The target is queuine tRNA-ribosyltransferase from unclassified Nitrososphaerota; the sequence shown may be a single domain of it.

Target sequence: MDGEAKVRHTLDALFGQGVSRRLPRGIELERSRKNGRIKAVWHDGAVLCTLRPDGGIALSVRLAQMLLKSRRFAESCVEVSDEAAPFVASGRSVFCAHVTRCGTNVRAAADVAVVSRGRVIAVGRAALPHALVTSLDRGVAVRVRNGLKGGGGDGAR

Starting binder sequence: MTDRERLIEYLRDNWEKFVQIFPKTSDPEFREAAARGDIEAIVGLFREEELKDILEAFEENFS

Modelled complex:
Amino acid sequence: MDGEAKVRHTLDALFGQGVSRRLPRGIELERSRKNGRIKAVWHDGAVLCTLRPDGGIALSVRLAQMLLKSRRFAESCVEVSDEAAPFVASGRSVFCAHVTRCGTNVRAAADVAVVSRGRVIAVGRAALPHALVTSLDRGVAVRVRNGLKGGGGDGAR
Amino acid sequence: MTDRERLIEYLRDNWEKFVQIFPKTSDPEFREAAARGDIEAIVGLFREEELKDILEAFEENFS
Repeated sequence: MDGEAKVRHTLDALFGQGVSRRLPRGIELERSRKNGRIKAVWHDGAVLCTLRPDGGIALSVRLAQMLLKSRRFAESCVEVSDEAAPFVASGRSVFCAHVTRCGTNVRAAADVAVVSRGRVIAVGRAALPHALVTSLDRGVAVRVRNGLKGGGGDGAR
Repeated sequence: MTDRERLIEYLRDNWEKFVQIFPKTSDPEFREAAARGDIEAIVGLFREEELKDILEAFEENFS
């Protein structure tokens, strides 16, 4: 399987069948010097995502925004209140109390996009699965890695 | 001890605190299991690869 096909299959497996159709043309693949594994996907001089050794993908805000045009990707998204949105966009983590909707594909440790008013404002990893995010009135729901306004949260560690 | 067993034990030891929040979920399978106190059924709804992260999140946020 060629490298681009592998990236598309991985995106579809993680985030929903067909979401990879939103991947732009002209991507470039960065490979690990150690073992040749695809490490990152680039487009127009910027990283769209990295592929983790554990089989996960760390999304950029830019790629998540492209994927959001797919209806299936909405199930990998967490929506936040208007009050929380500026703080999350600056890189602060999302708490369960801030969540107004959580997609059914959200799983603990999975990459997710955080959305406000139809826009991706952050990306990071879910701390809790969908059922718990929607049930709890406190606790971290998403450890934000990158916000739209550039800040990286504690989850970057 | 498996991560599943650890999470079951944690929820059993802290059940009174957690029973108050589970009836709020709209997920009927989760809500039904929580209503009958079936901790094993609740933990059975989670994927094996999630269990360590869920346990950490509970310990970090609710202990």

All structures and binding effects described here, however plausible, are computed rather than measured.

## Round 1

The predicted affinity conferred by F46A/F62Y trails that of the baseline, which is the starting design. F46A removes an aromatic ring from a binder loop, and F62Y adds a hydroxyl to one in helix 4. Neither design can be placed reliably on the target, so contacts cannot explain the decline. The pair is dropped.

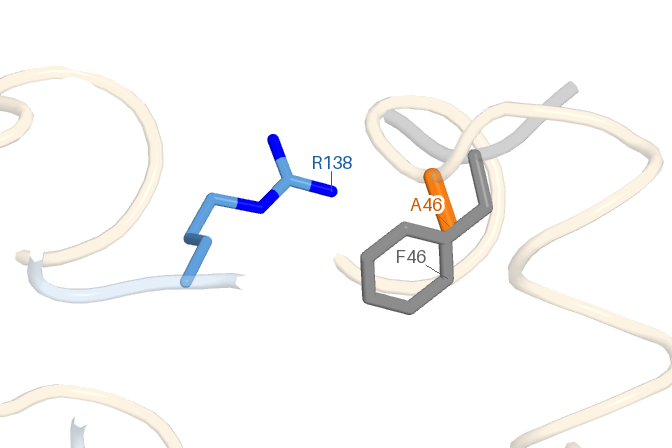
F46A near target R138, with the old side chain in gray, the new one in orange and target residues in blue. These views use one predicted model apiece and draw its polar contacts as dashes; the discussion ignores those that don't recur across predictions.

## Round 2

For D27L/F30Y, predicted binding to the target is lower. The binder trades an acidic loop residue for a hydrophobic one and gains a polar tip on a helix 2 ring. Its position on the target remains uncertain, leaving the cause unknown, and the baseline stands.

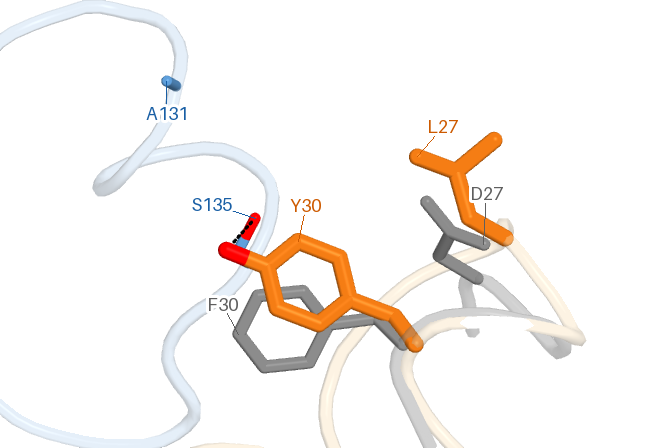
D27L and F30Y near target A131 and S135.

## Round 3

In the model, A57R/F58M makes the binder hold the target less tightly. These neighbors in helix 4 go from small to long and cationic, and from aromatic to flexible. With no dependable binding mode before or after, neither can be singled out, and both are discarded.

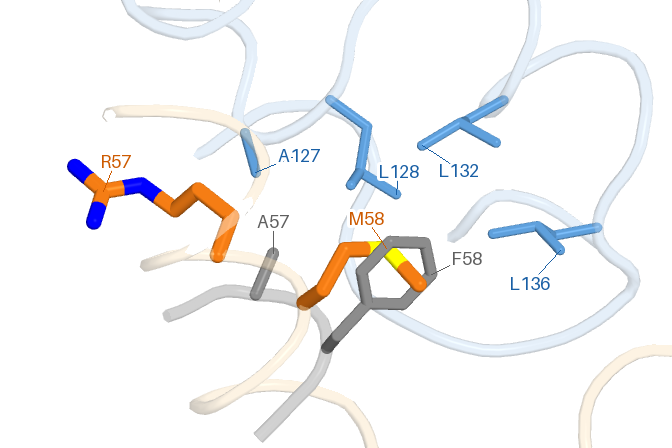
A57R and F58M with target A127, L128, L132 and L136.

## Round 4

The computed affinity conferred by K24E/R47E roughly equals that of the baseline. Two positive charges on the binder, in helix 1 and a loop, become negative, yet this sizeable electrostatic change yields no defined interface. The starting design is retained.

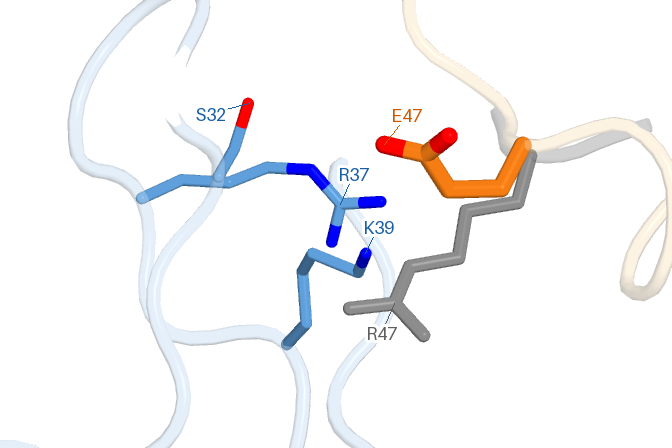
R47E near target S32, R37 and K39.

## Round 5

For T25H/F46M/F62L, binding is expected to be weaker. A binder loop threonine becomes a bulkier histidine, while phenylalanines in a loop and in helix 4 lose their rings but stay hydrophobic. The binder still has no well-defined position from which to read a cause, and the set is not kept.

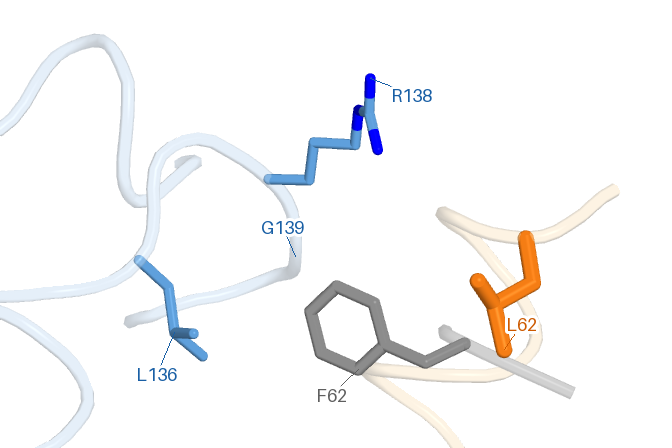
F62L with target L136, R138 and G139.

## Round 6

K17H/R47I/I54R lessens the binder's predicted grip on the target. It shortens a basic side chain in helix 1, makes a loop position hydrophobic and puts a charge in place of an isoleucine in helix 4. Docking is again too uncertain to explain the result, and the baseline is unchanged.

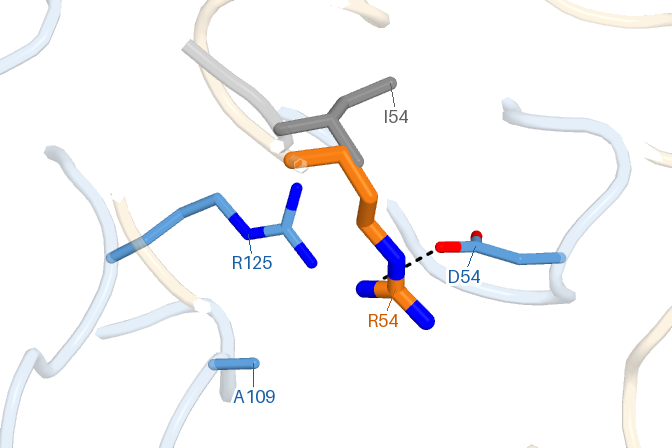
I54R near target D54, A109 and R125.

## Round 7

The predicted affinity conferred by I21E/D53Y exceeds that of the baseline, and the binder now has a credible position on the target. In helix 1, binder E21 lies against target R138 and forms a salt bridge with it, despite the nearby like charge of target D137. In helix 4, binder Y53 rests on target A109, a small nonpolar residue that probably suits a ring better than an aspartate. Two anchors on separate helices may be what fixes the orientation, though their shares cannot be separated. Both are carried forward.

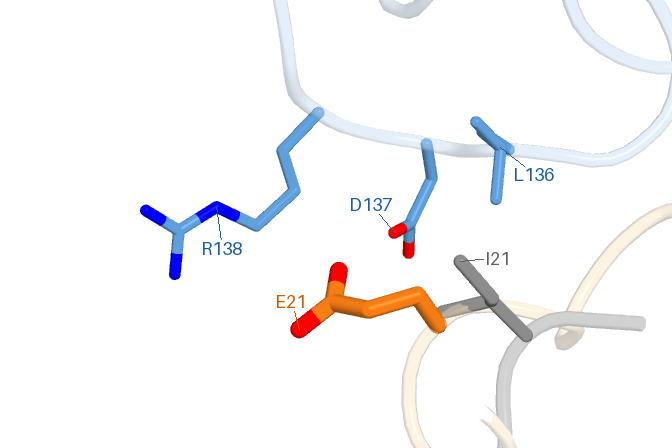
I21E with target L136, D137 and R138.

## Round 8

For K24Q/A57G, modelled binding is far lower. In the baseline, binder K24 in helix 1 hydrogen-bonds to the backbone of target C96 and L136 and lies along S135 and L136, while binder A57 in helix 4 meets target A127 and L128. The variant no longer docks convincingly. Glutamine lacks lysine's reach and charge, and glycine removes a methyl group and tends to loosen helices, so either could be responsible. Both are discarded.

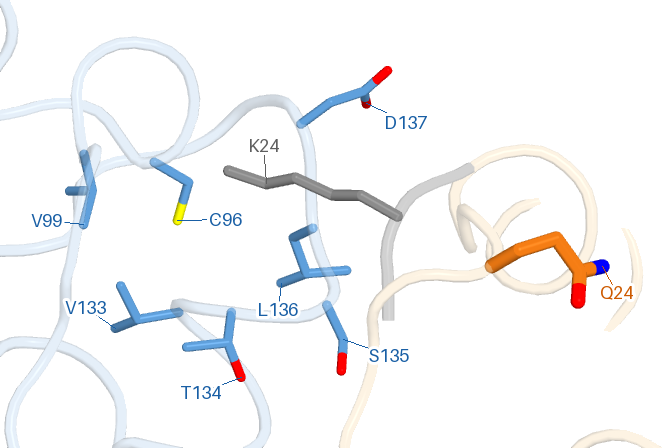
K24Q with surrounding target residues, including C96, S135 and L136.

## Round 9

I8V/F30M gives the binder a much stronger predicted hold on the target. Binder position 8, in helix 1, has no lasting target contact in either form. In helix 2, binder M30 keeps the phenylalanine's contacts with target A131 and L132 but leaves S135.

Elsewhere, binder F22 gains target L132, and binder T25 hydrogen-bonds to the backbone of target A131. Binder E21 exchanges its packing against target R138 for L136, binder P23 leaves target D137, and binder N61 loses a hydrogen bond to the backbone of target V140. A flexible methionine may let the binder settle more closely on the target helix, although an internal effect of V8 is also possible. The pair enters the baseline.

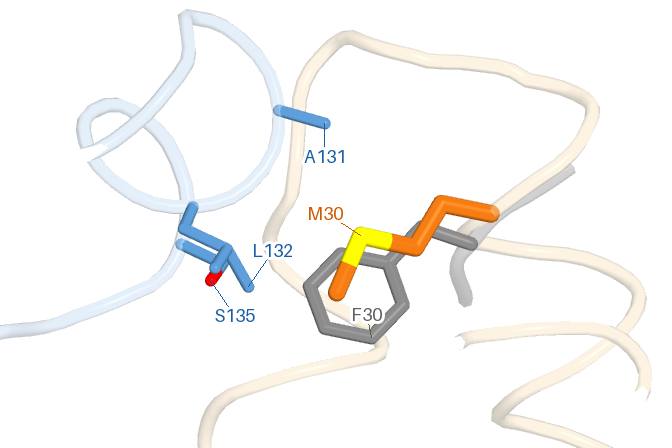
F30M with target A131, L132 and S135.

## Round 10

The expected affinity conferred by F22I/E60D falls far short of the baseline's. Binder F22, in helix 1, covers target L132 and L136, whereas isoleucine only grazes S135. In helix 4, binder D60 preserves the salt bridge to target R143. Binder T25 and S26 lose hydrogen bonds to target T134, and T25 another to A131; new bonds from binder T25 to target S135 and from binder N61 to target V140 do not make up the deficit. Uncovering the two leucines is the likeliest cause, though it is not isolated. The baseline stands.

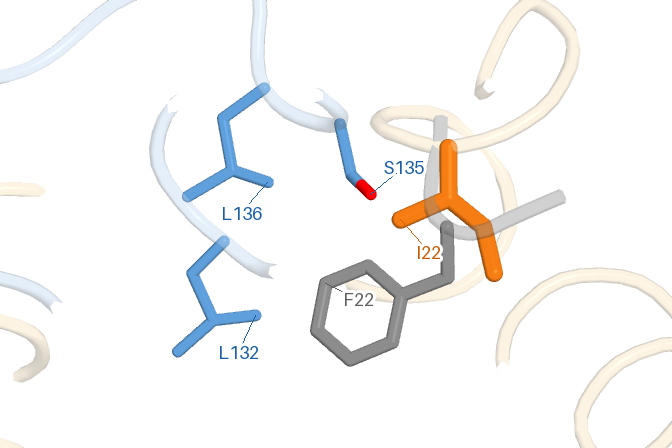
F22I with target L132, S135 and L136.

## Round 11

For F18T/E56Q, computed binding is lower. Binder F18, in helix 1, sits against target L136, which the smaller, more polar threonine scarcely reaches, and binder F62 also loses target G139. Binder position 56, in helix 4, is peripheral, brushing target R157 before and R143 after. Reduced hydrophobic cover of L136 is thus the more probable explanation. Neither substitution is kept.

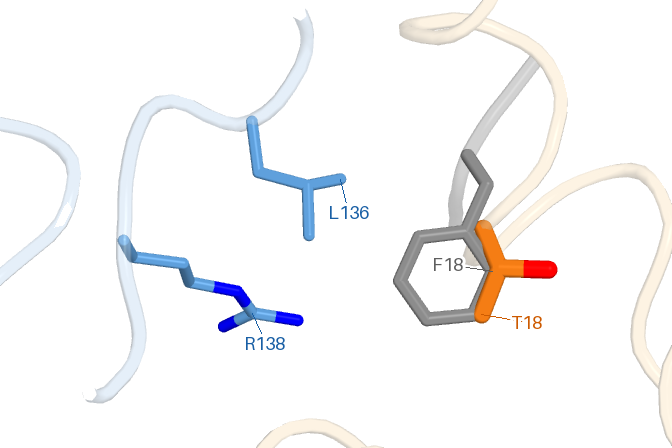
F18T with target L136 and R138.

## Round 12

P23K/N61Q is predicted to tighten the binder's hold on the target. In helix 4, binder Q61 retains the contacts with target G139 and V140 and adds a hydrogen bond to the V140 backbone, plausibly because its amide reaches one methylene further. Binder position 23 makes no persistent target contact either way, but replacing proline could relax helix 1. On that helix, binder E21 gains a hydrogen bond to the backbone of target D137, while binder A57 in helix 4 loses target A127. Both substitutions join the baseline.

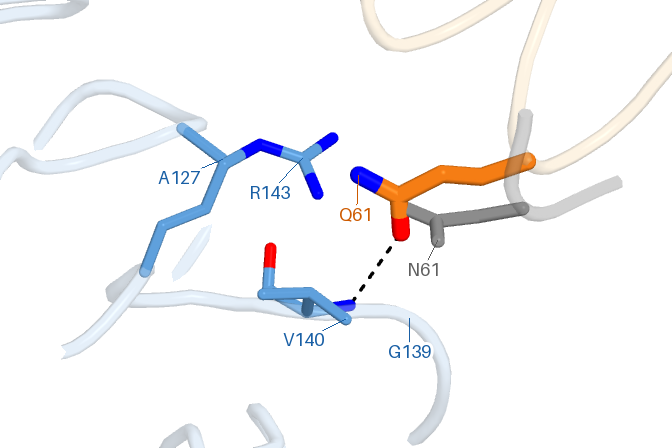
N61Q with target A127, G139, V140 and R143.

## Round 13

The predicted affinity conferred by F46V/F62L about matches that of the baseline. Binder loop residue F46 covers target P129 and L132, but valine merely skims R107. Binder F62, in helix 4, contacts target L136, R138 and G139, whereas leucine makes no stable contact.

The binder shifts, bringing its F18 onto target L132 and S135 and its K17 backbone into a hydrogen bond with S135. Binder E21 gives up target L136 and its bond to D137, but also escapes that residue's like charge. This rearrangement may offset the missing rings. The baseline is retained.

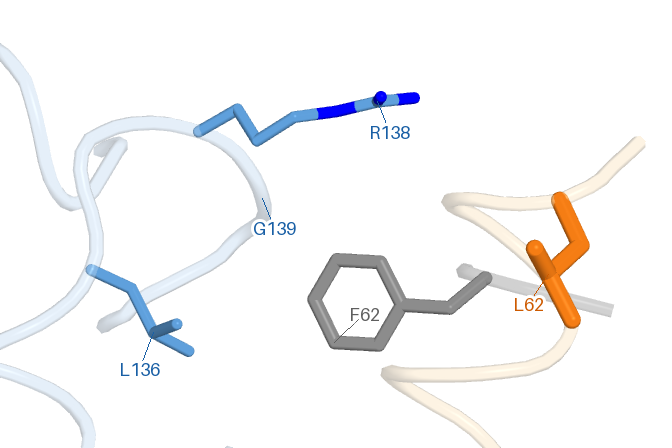
F62L with target L136, R138 and G139.

## Round 14

For F46I/Q61W, predicted binding is much lower. Binder I46 fails to take over the ring's contacts with target P129 and L132. Binder W61 lies on target L136 and R138, abandoning G139 and the hydrogen bond to V140. Binder F18 and F62 both lose target L136, suggesting that the bulky indole displaces them, and binder M30 loses target A131. Binder K24 gains a salt bridge with target D137 and binder I54 reaches target L132, apparently too little to compensate. The pair is dropped.

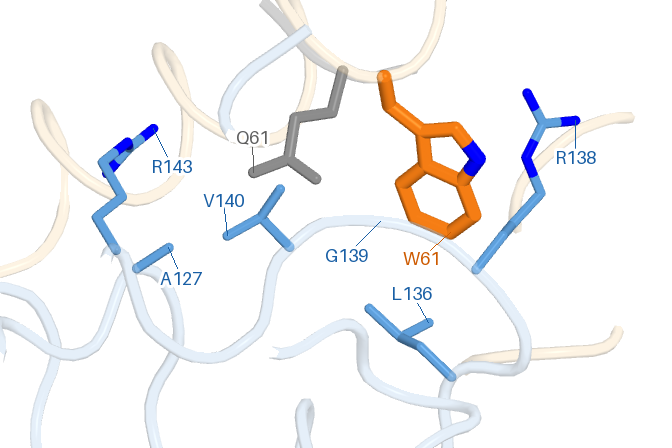
Q61W with target residues including L136, R138, G139 and V140.

## Round 15

F18L/F46D/E50D greatly weakens the binder's modelled attachment, and no reliable binding mode remains. In the baseline, binder F18 covers target L136, binder F46 covers target P129 and L132, and binder E50 in helix 4 lies along target R107 and A108, hydrogen-bonding to the A108 backbone. A carboxylate at 46 is a poor match for a nonpolar patch, and the smaller side chains at 18 and 50 may fall short of their partners. Their separate effects are unknown, and none is kept.

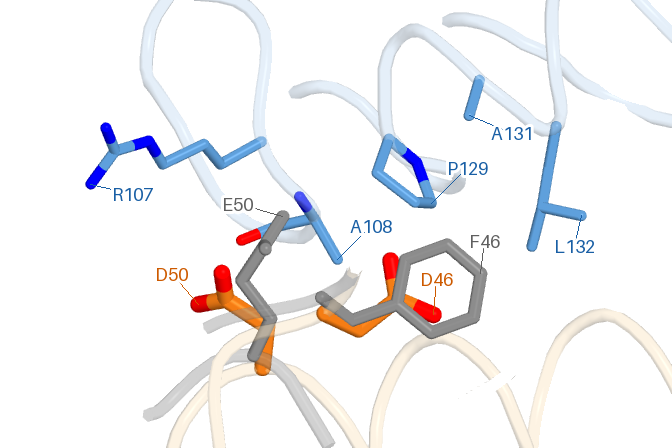
F46D and E50D with target R107, A108, P129, A131 and L132.

## Round 16

The computed affinity conferred by D27H/R47F/A57S surpasses that of the baseline. Binder loop residue D27 only brushes target H130, A131, T134 and S135, whereas histidine settles on A131. In another loop, binder F47 keeps the contact with target R107 while removing an arginine-to-arginine repulsion. In helix 4, binder S57 replaces faint contacts with target A127 and L128 by a hydrogen bond to the A127 backbone, and binder Y53 gains target A108. Each change could contribute, and all three are carried forward.

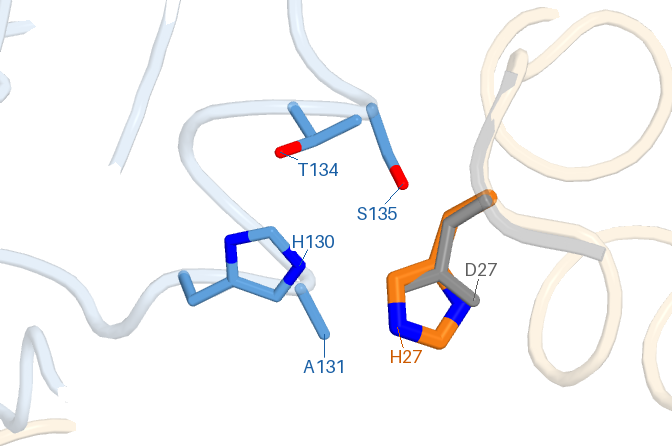
D27H with target H130, A131, T134 and S135.

## Round 17

For F46Y/E50L, binding is expected to be far weaker, and the binder can no longer be positioned with confidence. Tyrosine brings a hydroxyl to the binder loop site that faces nonpolar target P129 and L132. Leucine at binder position 50 cannot reproduce the glutamate's hydrogen bond to the backbone of target A108, nor complement the charge of R107. Either mismatch could account for the loss, and the baseline stands.

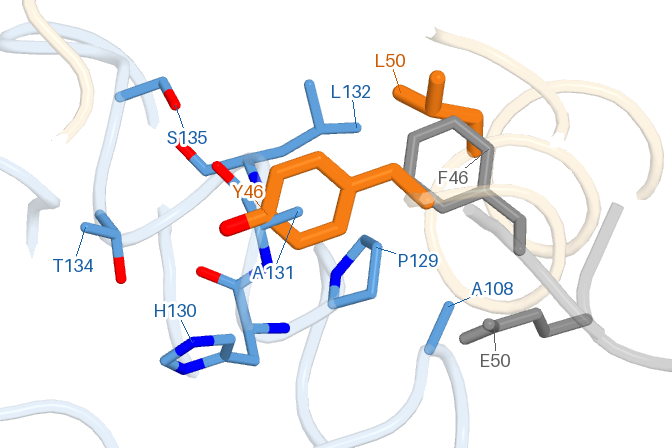
F46Y and E50L with target residues including A108, P129 and L132.

## Round 18

T25S/F46V/F62L sharply reduces the binder's predicted hold on the target. Binder loop residue S25 keeps the threonine's contact and hydrogen bond with target S135 and adds a bond to the T134 backbone. However, binder V46 hardly reaches target P129 and L132, and binder L62 retains only target R138, losing L136 and G139. Binder E50 gains target P129 and binder I54 gains target L132, while binder Y53 loses target A108.

F46V/F62L is about neutral in round 13, where the binder shifts, so the missing rings may matter more without that compensation. The baseline differs, though, and T25S cannot be excluded as a cause. The set is discarded.

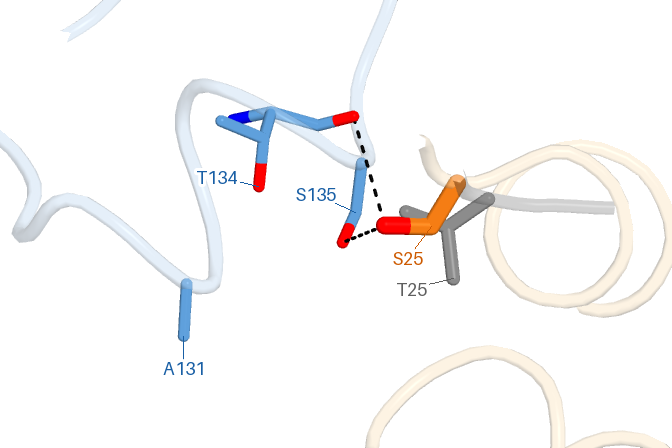
T25S with target A131, T134 and S135.

## Final design and target preferences

The best design is that of round 16, carrying I8V/I21E/P23K/D27H/F30M/R47F/D53Y/A57S/N61Q. It is predicted to bind far better than the starting design, through a confidently modelled interface.

Final binder sequence: MTDRERLVEYLRDNWEKFVQEFKKTSHPEMREAAARGDIEAIVGLFFEEELKYILESFEEQFS

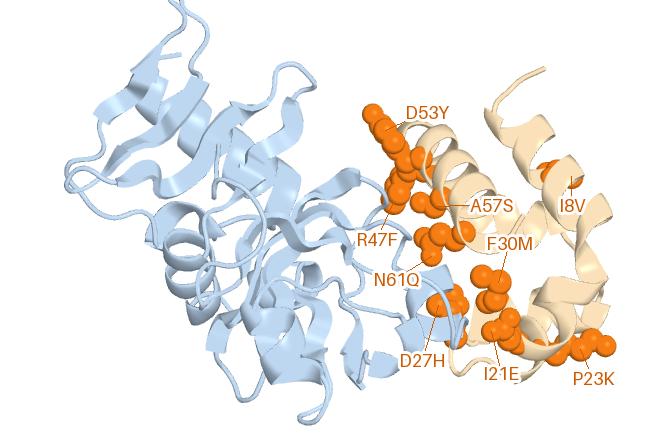
The final complex, with the target in pale blue, the binder in pale orange and side chains that differ from the start as orange spheres.

The predictions favor broad hydrophobic cover of target L128, P129, L132 and L136, supplied by binder F18, F22, F46, F58 and F62 together with I54. Beside this patch, binder M30 and H27 rest on target A131, and binder Y53 and F47 present rings to target A108 and A109 and to R107, respectively.

Around that core, the favored polar side chains pair with target arginines or reach exposed backbone. Binder E21 bridges to target R138 and bonds to the D137 backbone, and an acid at binder position 60 pairs with target R143. Binder E50, S57 and Q61 hydrogen-bond to the backbone of target A108, A127 and V140, respectively. Binder T25 bonds to target S135, and the backbone of binder K17 to target R138.

The predictions disfavor shrinking the binder's interface phenylalanines or making them polar, with one smaller pair tolerated only alongside a shift in binding mode. They also argue against shortening E50 or removing its charge, placing tryptophan at 61, and combining K24Q with glycine at 57. Because every round changes several residues together, these single-position preferences remain inferences.